Designing a minibinder against a HicB-like antitoxin domain protein

The target was a HicB-like antitoxin domain-containing protein from Nitrobacteraceae.

Target sequence: MNLRELLSIPYLLEAEAVETEPGQWLVRLSYPELPGCISEGVVIEDALKELERRRIETIVGLVETGRAPPVPRKPLAAADPLWTANDLGLSGRVAPLLGCTPGQDA

Starting binder sequence: GEELFEKVRELAKEIIEDGSGRPVVVDIEVEDYEVYEKYKKIALEFVDAIMENADKITASSVKIRLRAR

This is the structural model for those sequences.
């Protein structure tokens, strides 16, 4: 399975609104099938961006060390994980593992 | 896809009206990839709606789980 496919795996998303103190709520997001992939905050969009950053960094980190992430379901064929990585500022981490030429994404 | 979107909205309304005080968990499973990506955004909108109505909710947490089959 190539990196594009690994970045397209649809992990179980848990989104939780938690009252941390009376009248004070935050969102907690996680992919429980990918250990350590969690985020939290009061701005849901920022928490989602951080969660997606952690997912990509975790998968890339495993690939860099010759390991594979869990594959609980087959990759989503219509996903655009390279666009997502670029949007999150991670193209420098992802592009070398896809065989991109130097200077295209630098 | 739109039928499931409406079901999520109805569940949010029921949770807001529930007075039990217990943590609430909503599980959503989808078979269609296109629906999964759209419902990820919807799940977050659901959680946002819960947080906006926190003064009306007795539950200490509300969780939604979204997965593809």

All structures and binding effects here were computed, not measured, and may be mistaken.

1. Once Y33E/V47I was in the binder, predicted affinity was higher than at the start. Both positions lay in the binder's second helix. V47 had rested against target A15, A17 and V27, and the larger isoleucine also reached target I44. Y33 had touched target L76, A78 and A79 and hydrogen-bonded to the A78 backbone, whereas E33 kept only L76. Fuller hydrophobic packing at 47 plausibly outweighed that loss, though neither mutation was tested alone. Both were carried forward.

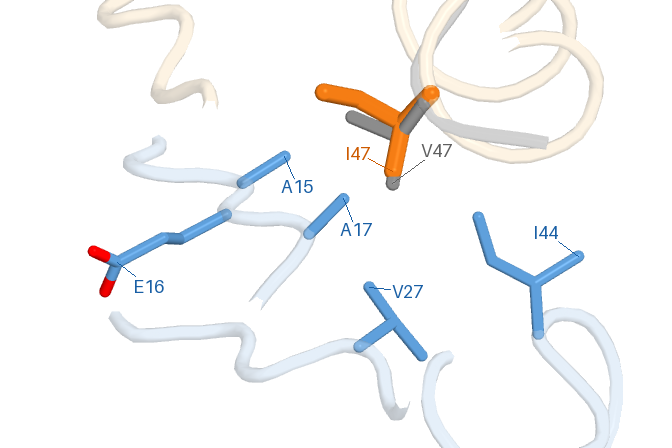
V47I beside target A15, E16, A17, V27 and I44, with the old side chain gray, the new one orange and target residues blue. In every panel, a dashed line is a polar contact in that particular model; the text follows the consensus of the predictions, so the two can differ.

2. The Y36R/L44M candidate was a worse predicted binder than the best design so far. In the second helix, Y36 had lain against target P10 and hydrogen-bonded to the target Y11 backbone, while L44 had met target I44 and L48. Neither replacement held a lasting contact, and the binder sat differently. The more flexible side chains may have anchored the helix less well.

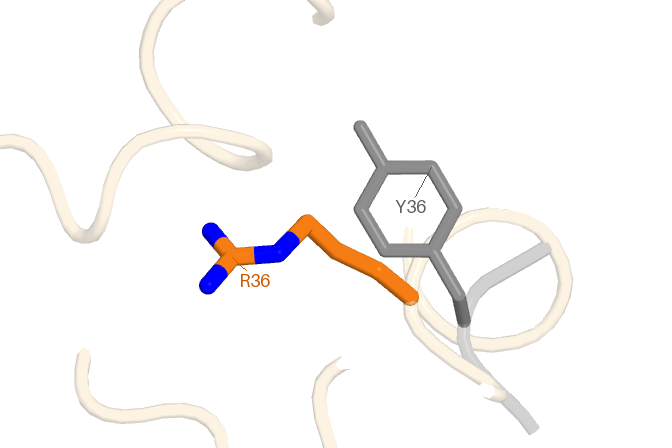
Y36R, with the old binder superimposed on the new pose.

3. Under R67F, modelled binding was worse. Phenylalanine kept the contact that R67, on the binder's second strand, had made with target L12, but binder R65 lost its own contact with that leucine. A hydrophobic neighbor was evidently not enough to make an aromatic ring useful here.

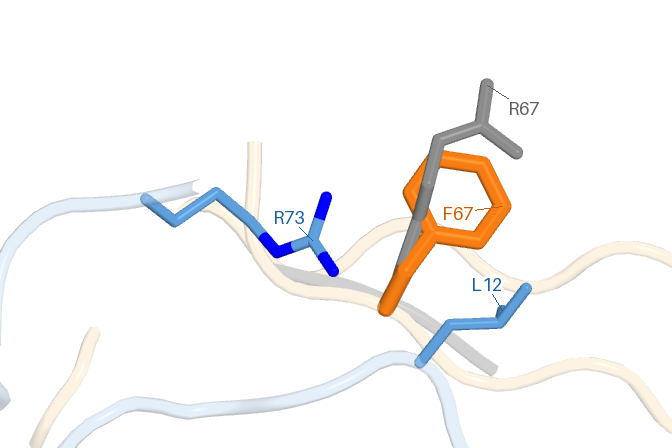
R67F beside target L12 and R73.

4. With A59S/R67E in the sequence, expected affinity was lower. Binder loop residue 59 only grazed target W25 in either form. E67 stayed against target L12 and formed a salt bridge with target R73. Binder K40 also paired with target E52 and binder I64 met target A15, but binder M51 lost target V27. The added contacts did not explain the decline, although exposed salt bridges often contribute little.

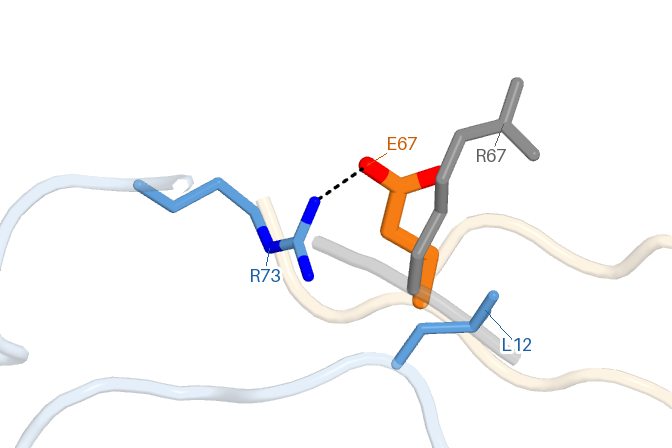
R67E beside target L12 and R73.

5. The A54S candidate was predicted to bind better and became the best design so far. Serine, still small but more polar, preserved this second-helix position's contact with target W25. Binder M51 traded target A17 for V42, and binder R67 came close to the similarly charged target R73. These shifts offered no clear reason for the gain.

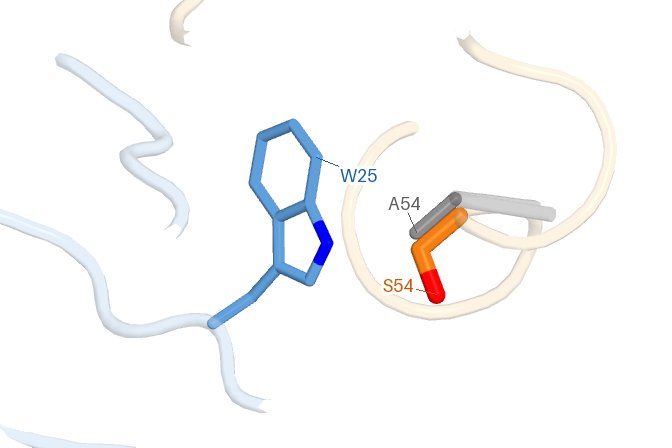
A54S beside target W25.

6. Under S61M, predicted binding was far worse. On the second strand, S61 had hydrogen-bonded to target E16 and nestled against target E16 and V18. With methionine, the binder could not be placed reliably. The long side chain lacked serine's hydroxyl and may have crowded the place where binder and target strands paired.

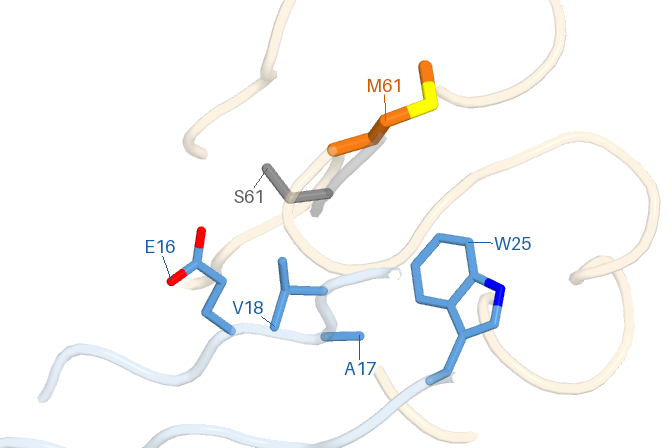
S61M superimposed on the earlier pose, with target E16, A17, V18 and W25.

7. Once R65K/R69Y was introduced, computed affinity fell. On the second strand, R65 had formed a salt bridge with target E14; lysine still touched E14 but lost the bridge despite its positive charge. The binder's terminal residue 69 only brushed target R73 before and after. Arginine's broad charged group may have suited E14 better, though the mutations were not separated.

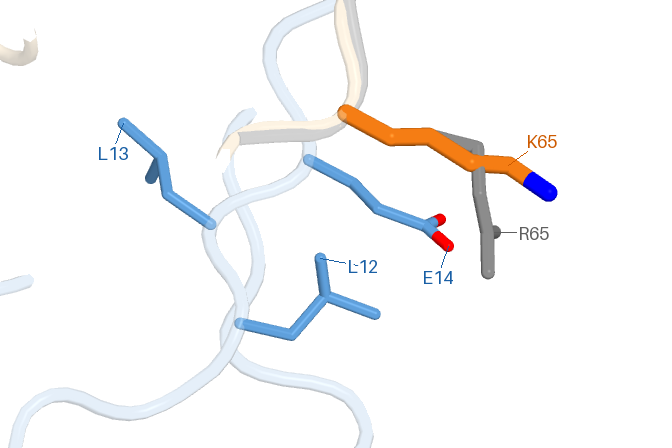
R65K beside target L12, L13 and E14.

8. The E6K/S60P candidate was a better predicted binder than the best design so far, and both mutations were kept. Position 6, in the first helix, had no stable target contact in either form. P60 retained the binder loop's backbone hydrogen bond with target E19. Binder M51 returned from target V42 to A17, and binder D48 approached the similarly charged target E45. Proline may have stiffened the entry to the second strand, but the charge reversal at 6 could also have contributed.

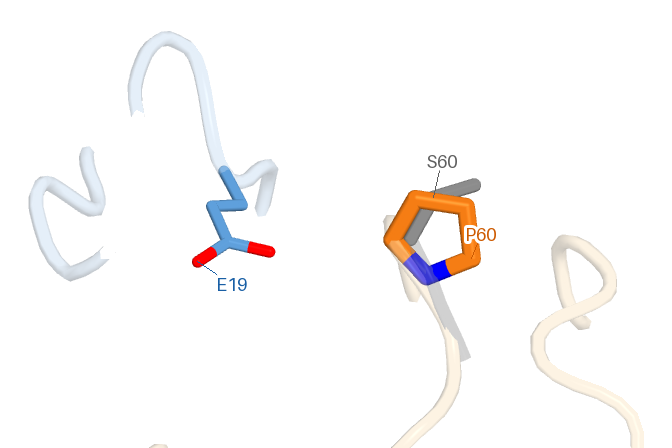
S60P beside target E19.

9. Under S61P/L66Y, modelled binding was far worse, and no dependable complex emerged. S61 had touched target E16 and V18, while L66, further along the second strand, had shared a backbone hydrogen bond with target L13. Proline generally fits poorly within a strand, and tyrosine added bulk, so either could have disturbed the pairing.

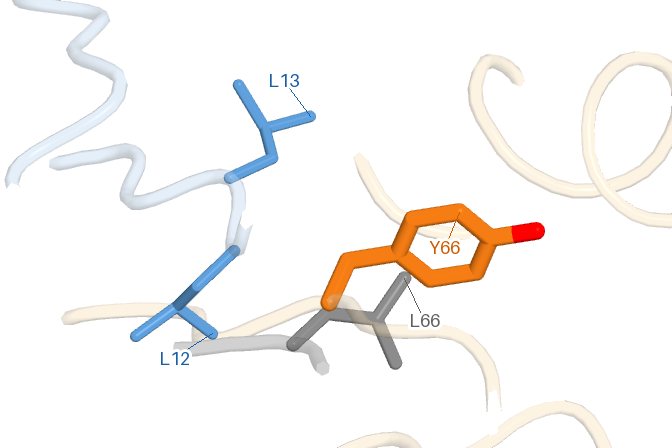
L66Y beside target L12 and L13.

10. With S61I/V62K in place, predicted affinity dropped sharply and the binder's position became uncertain. Next to S61 and its contacts with target E16 and V18, V62 had made a backbone hydrogen bond with target A17. Isoleucine may have crowded position 61, as suggested for methionine, while lysine replaced a strand-favoring hydrophobic residue with a charged one. Their separate effects were unknown.

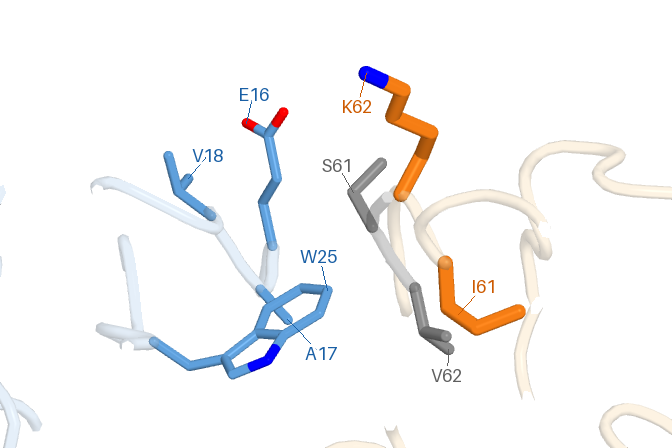
S61I/V62K beside target E16, A17, V18 and W25.

11. The M51F/P60V candidate was predicted to bind far worse than the best design so far, with no trustworthy arrangement on the target. From the second helix, M51 had fitted against target A17, W25, L26 and V27, and P60 had bonded to the target E19 backbone. A rigid ring may not have fitted where flexible methionine did, or losing proline may have loosened the loop.

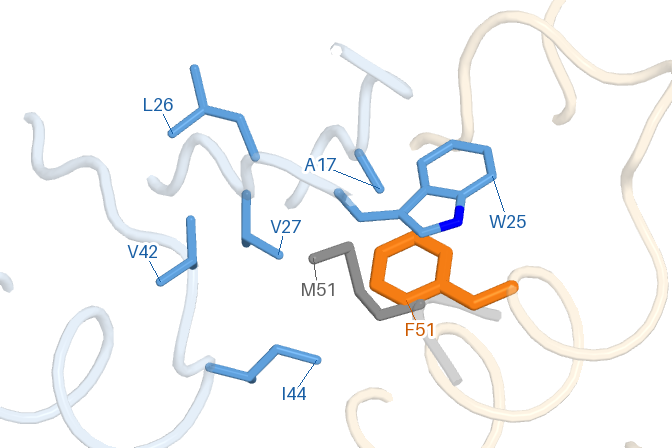
M51F beside target A17, W25, L26, V27, V42 and I44.

12. Under K40V/A68L, computed binding was better, and both mutations were carried forward. In the second helix, K40 had touched target L13, hydrogen-bonded to target Y31 and formed a salt bridge with target E52; valine merely skimmed L13. On the second strand, residue 68 met target P10 before and after. Leucine may have covered P10 more fully, or lysine's polar bonds may not have repaid the cost of shedding water.

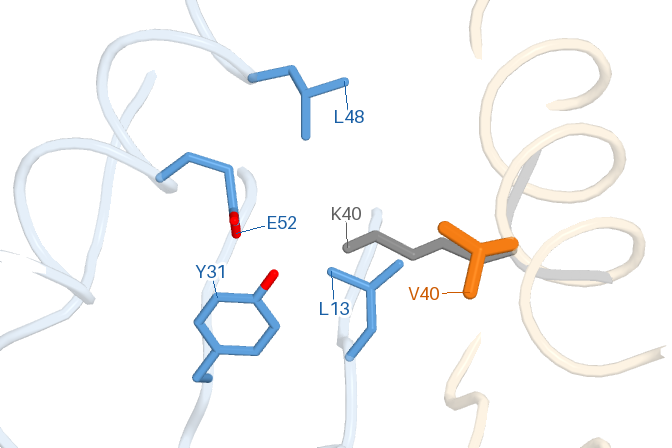
K40V beside target L13, Y31, L48 and E52.

13. Once V25T was in the sequence, expected affinity was about the same. Neither valine nor the similarly shaped, more polar threonine engaged the target from this site on the binder's first strand. The mutation was not kept.

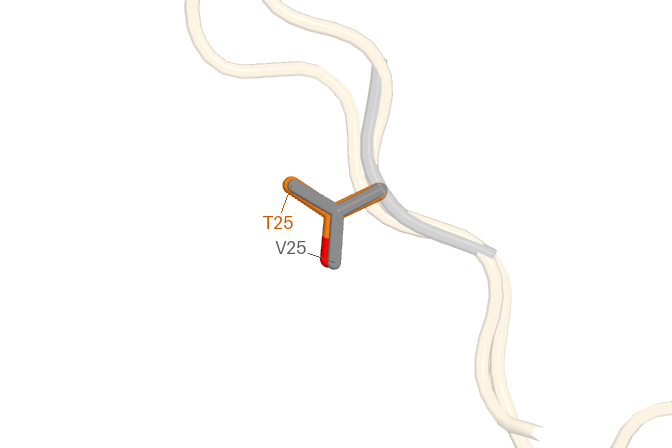
V25T in the binder.

14. The R22E/I57V candidate was about as good a predicted binder as the best design so far and was not adopted. Both sites lay in binder loops. Position 22 stayed off the interface with either charge, and the shorter valine still reached target W25. A new contact between binder E37 and target L76 brought no evident benefit.

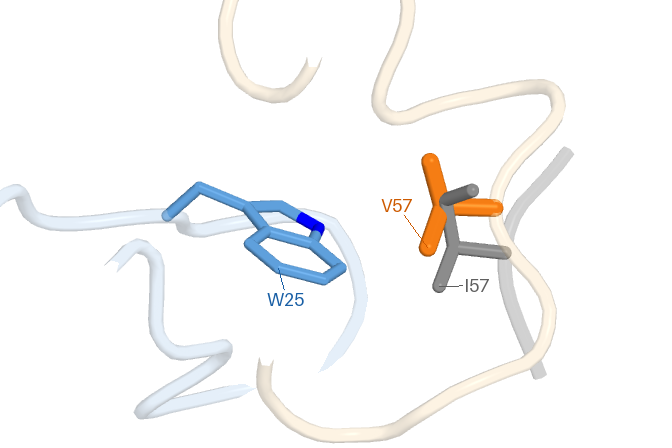
I57V beside target W25.

15. Under G1S/G21K, modelled binding was essentially unaffected. These binder loop positions made no lasting target contact with or without side chains, and both glycines stayed.

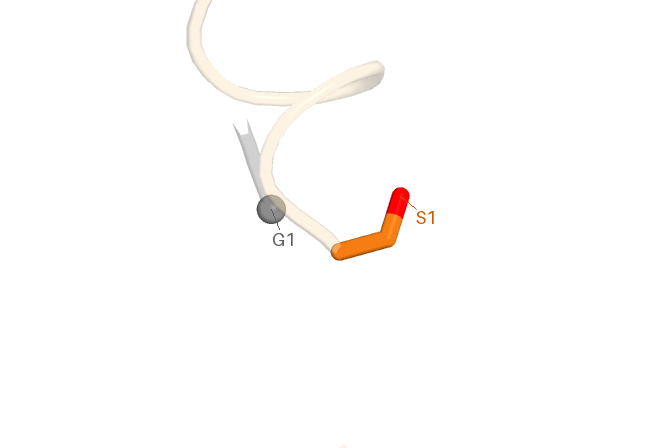
G1S in the binder.

16. With Y36V/I47N introduced, predicted affinity was far lower, and the binder had no reliable placement. Y36 had met target P10 and L76 and bonded to the target Y11 backbone, while I47 had lain among target A15, E16, A17, V27 and I44. Valine lacked tyrosine's reach and hydroxyl, and asparagine brought a polar amide to a largely hydrophobic patch. Either could have unseated the second helix.

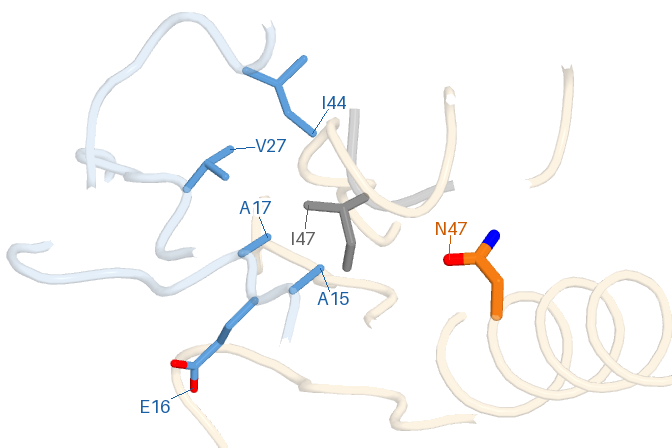
I47N superimposed on the earlier pose, with target A15, E16, A17, V27 and I44.

17. The I42A/E45Y candidate was expected to bind about as well as the best design so far and was set aside. Although in the binder's second helix, neither position engaged the target before or after. Binder K63 lost its packing against target E14 at little apparent cost.

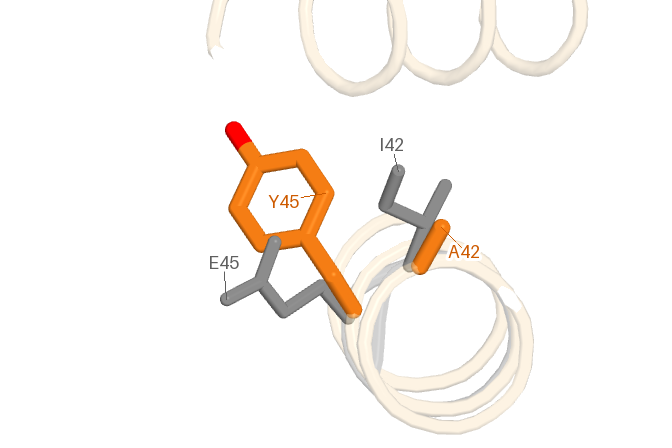
I42A/E45Y in the binder.

18. Under I28L/A49I, predicted binding was roughly unchanged, and neither mutation was retained. These first-strand and second-helix sites stayed off the interface. Binder I64 gained contact with target A15, while binder D48 and R67 lost target I44 and L12, respectively. Binder R65 also lost its salt bridge to target E14, a caution against blaming candidate 7's decline on that bridge alone.

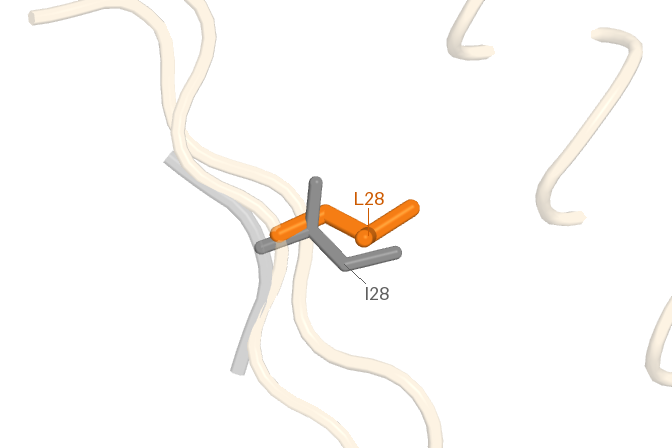
I28L in the binder.

The best design overall was candidate 12, which carried E6K/Y33E/K40V/V47I/A54S/S60P/A68L. It was predicted to bind far better than the start, with a confidently modelled interface.

Final binder sequence: GEELFKKVRELAKEIIEDGSGRPVVVDIEVEDEEVYEKYVKIALEFIDAIMENSDKITAPSVKIRLRLR

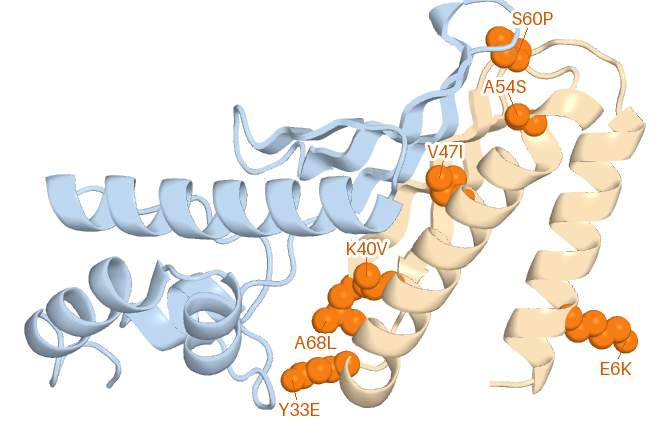
The final complex, with the target pale blue, the binder pale orange and side chains that differ from the start as orange spheres.

The predictions favored a binder that paired a strand with the target, joining the backbones of binder residues 60, 62, 64 and 66 to target E19, A17, A15 and L13. Along that strand they preferred a small serine at 61 and arginine over phenylalanine at 67, with the positive K63 and R65 facing target E14. Beside it, the favored helix offered tyrosine at 36 to target P10, Y11 and L76, and the nonaromatic hydrophobic residues L44, I47 and M51 to the patch around target A17, V27, I44 and L48. Serine at 54 suited target W25. Binder I47, P60, V40 and L68 each arrived in a favorable pair of mutations, so their individual worth remained uncertain.

The predictions argued against bulk at binder position 61. Less directly, through paired mutations, they also disfavored proline or lysine early in the strand (61 and 62, respectively), aromatic rings at 51 or 66, a polar residue at 47 and the loss of Y36 or L44.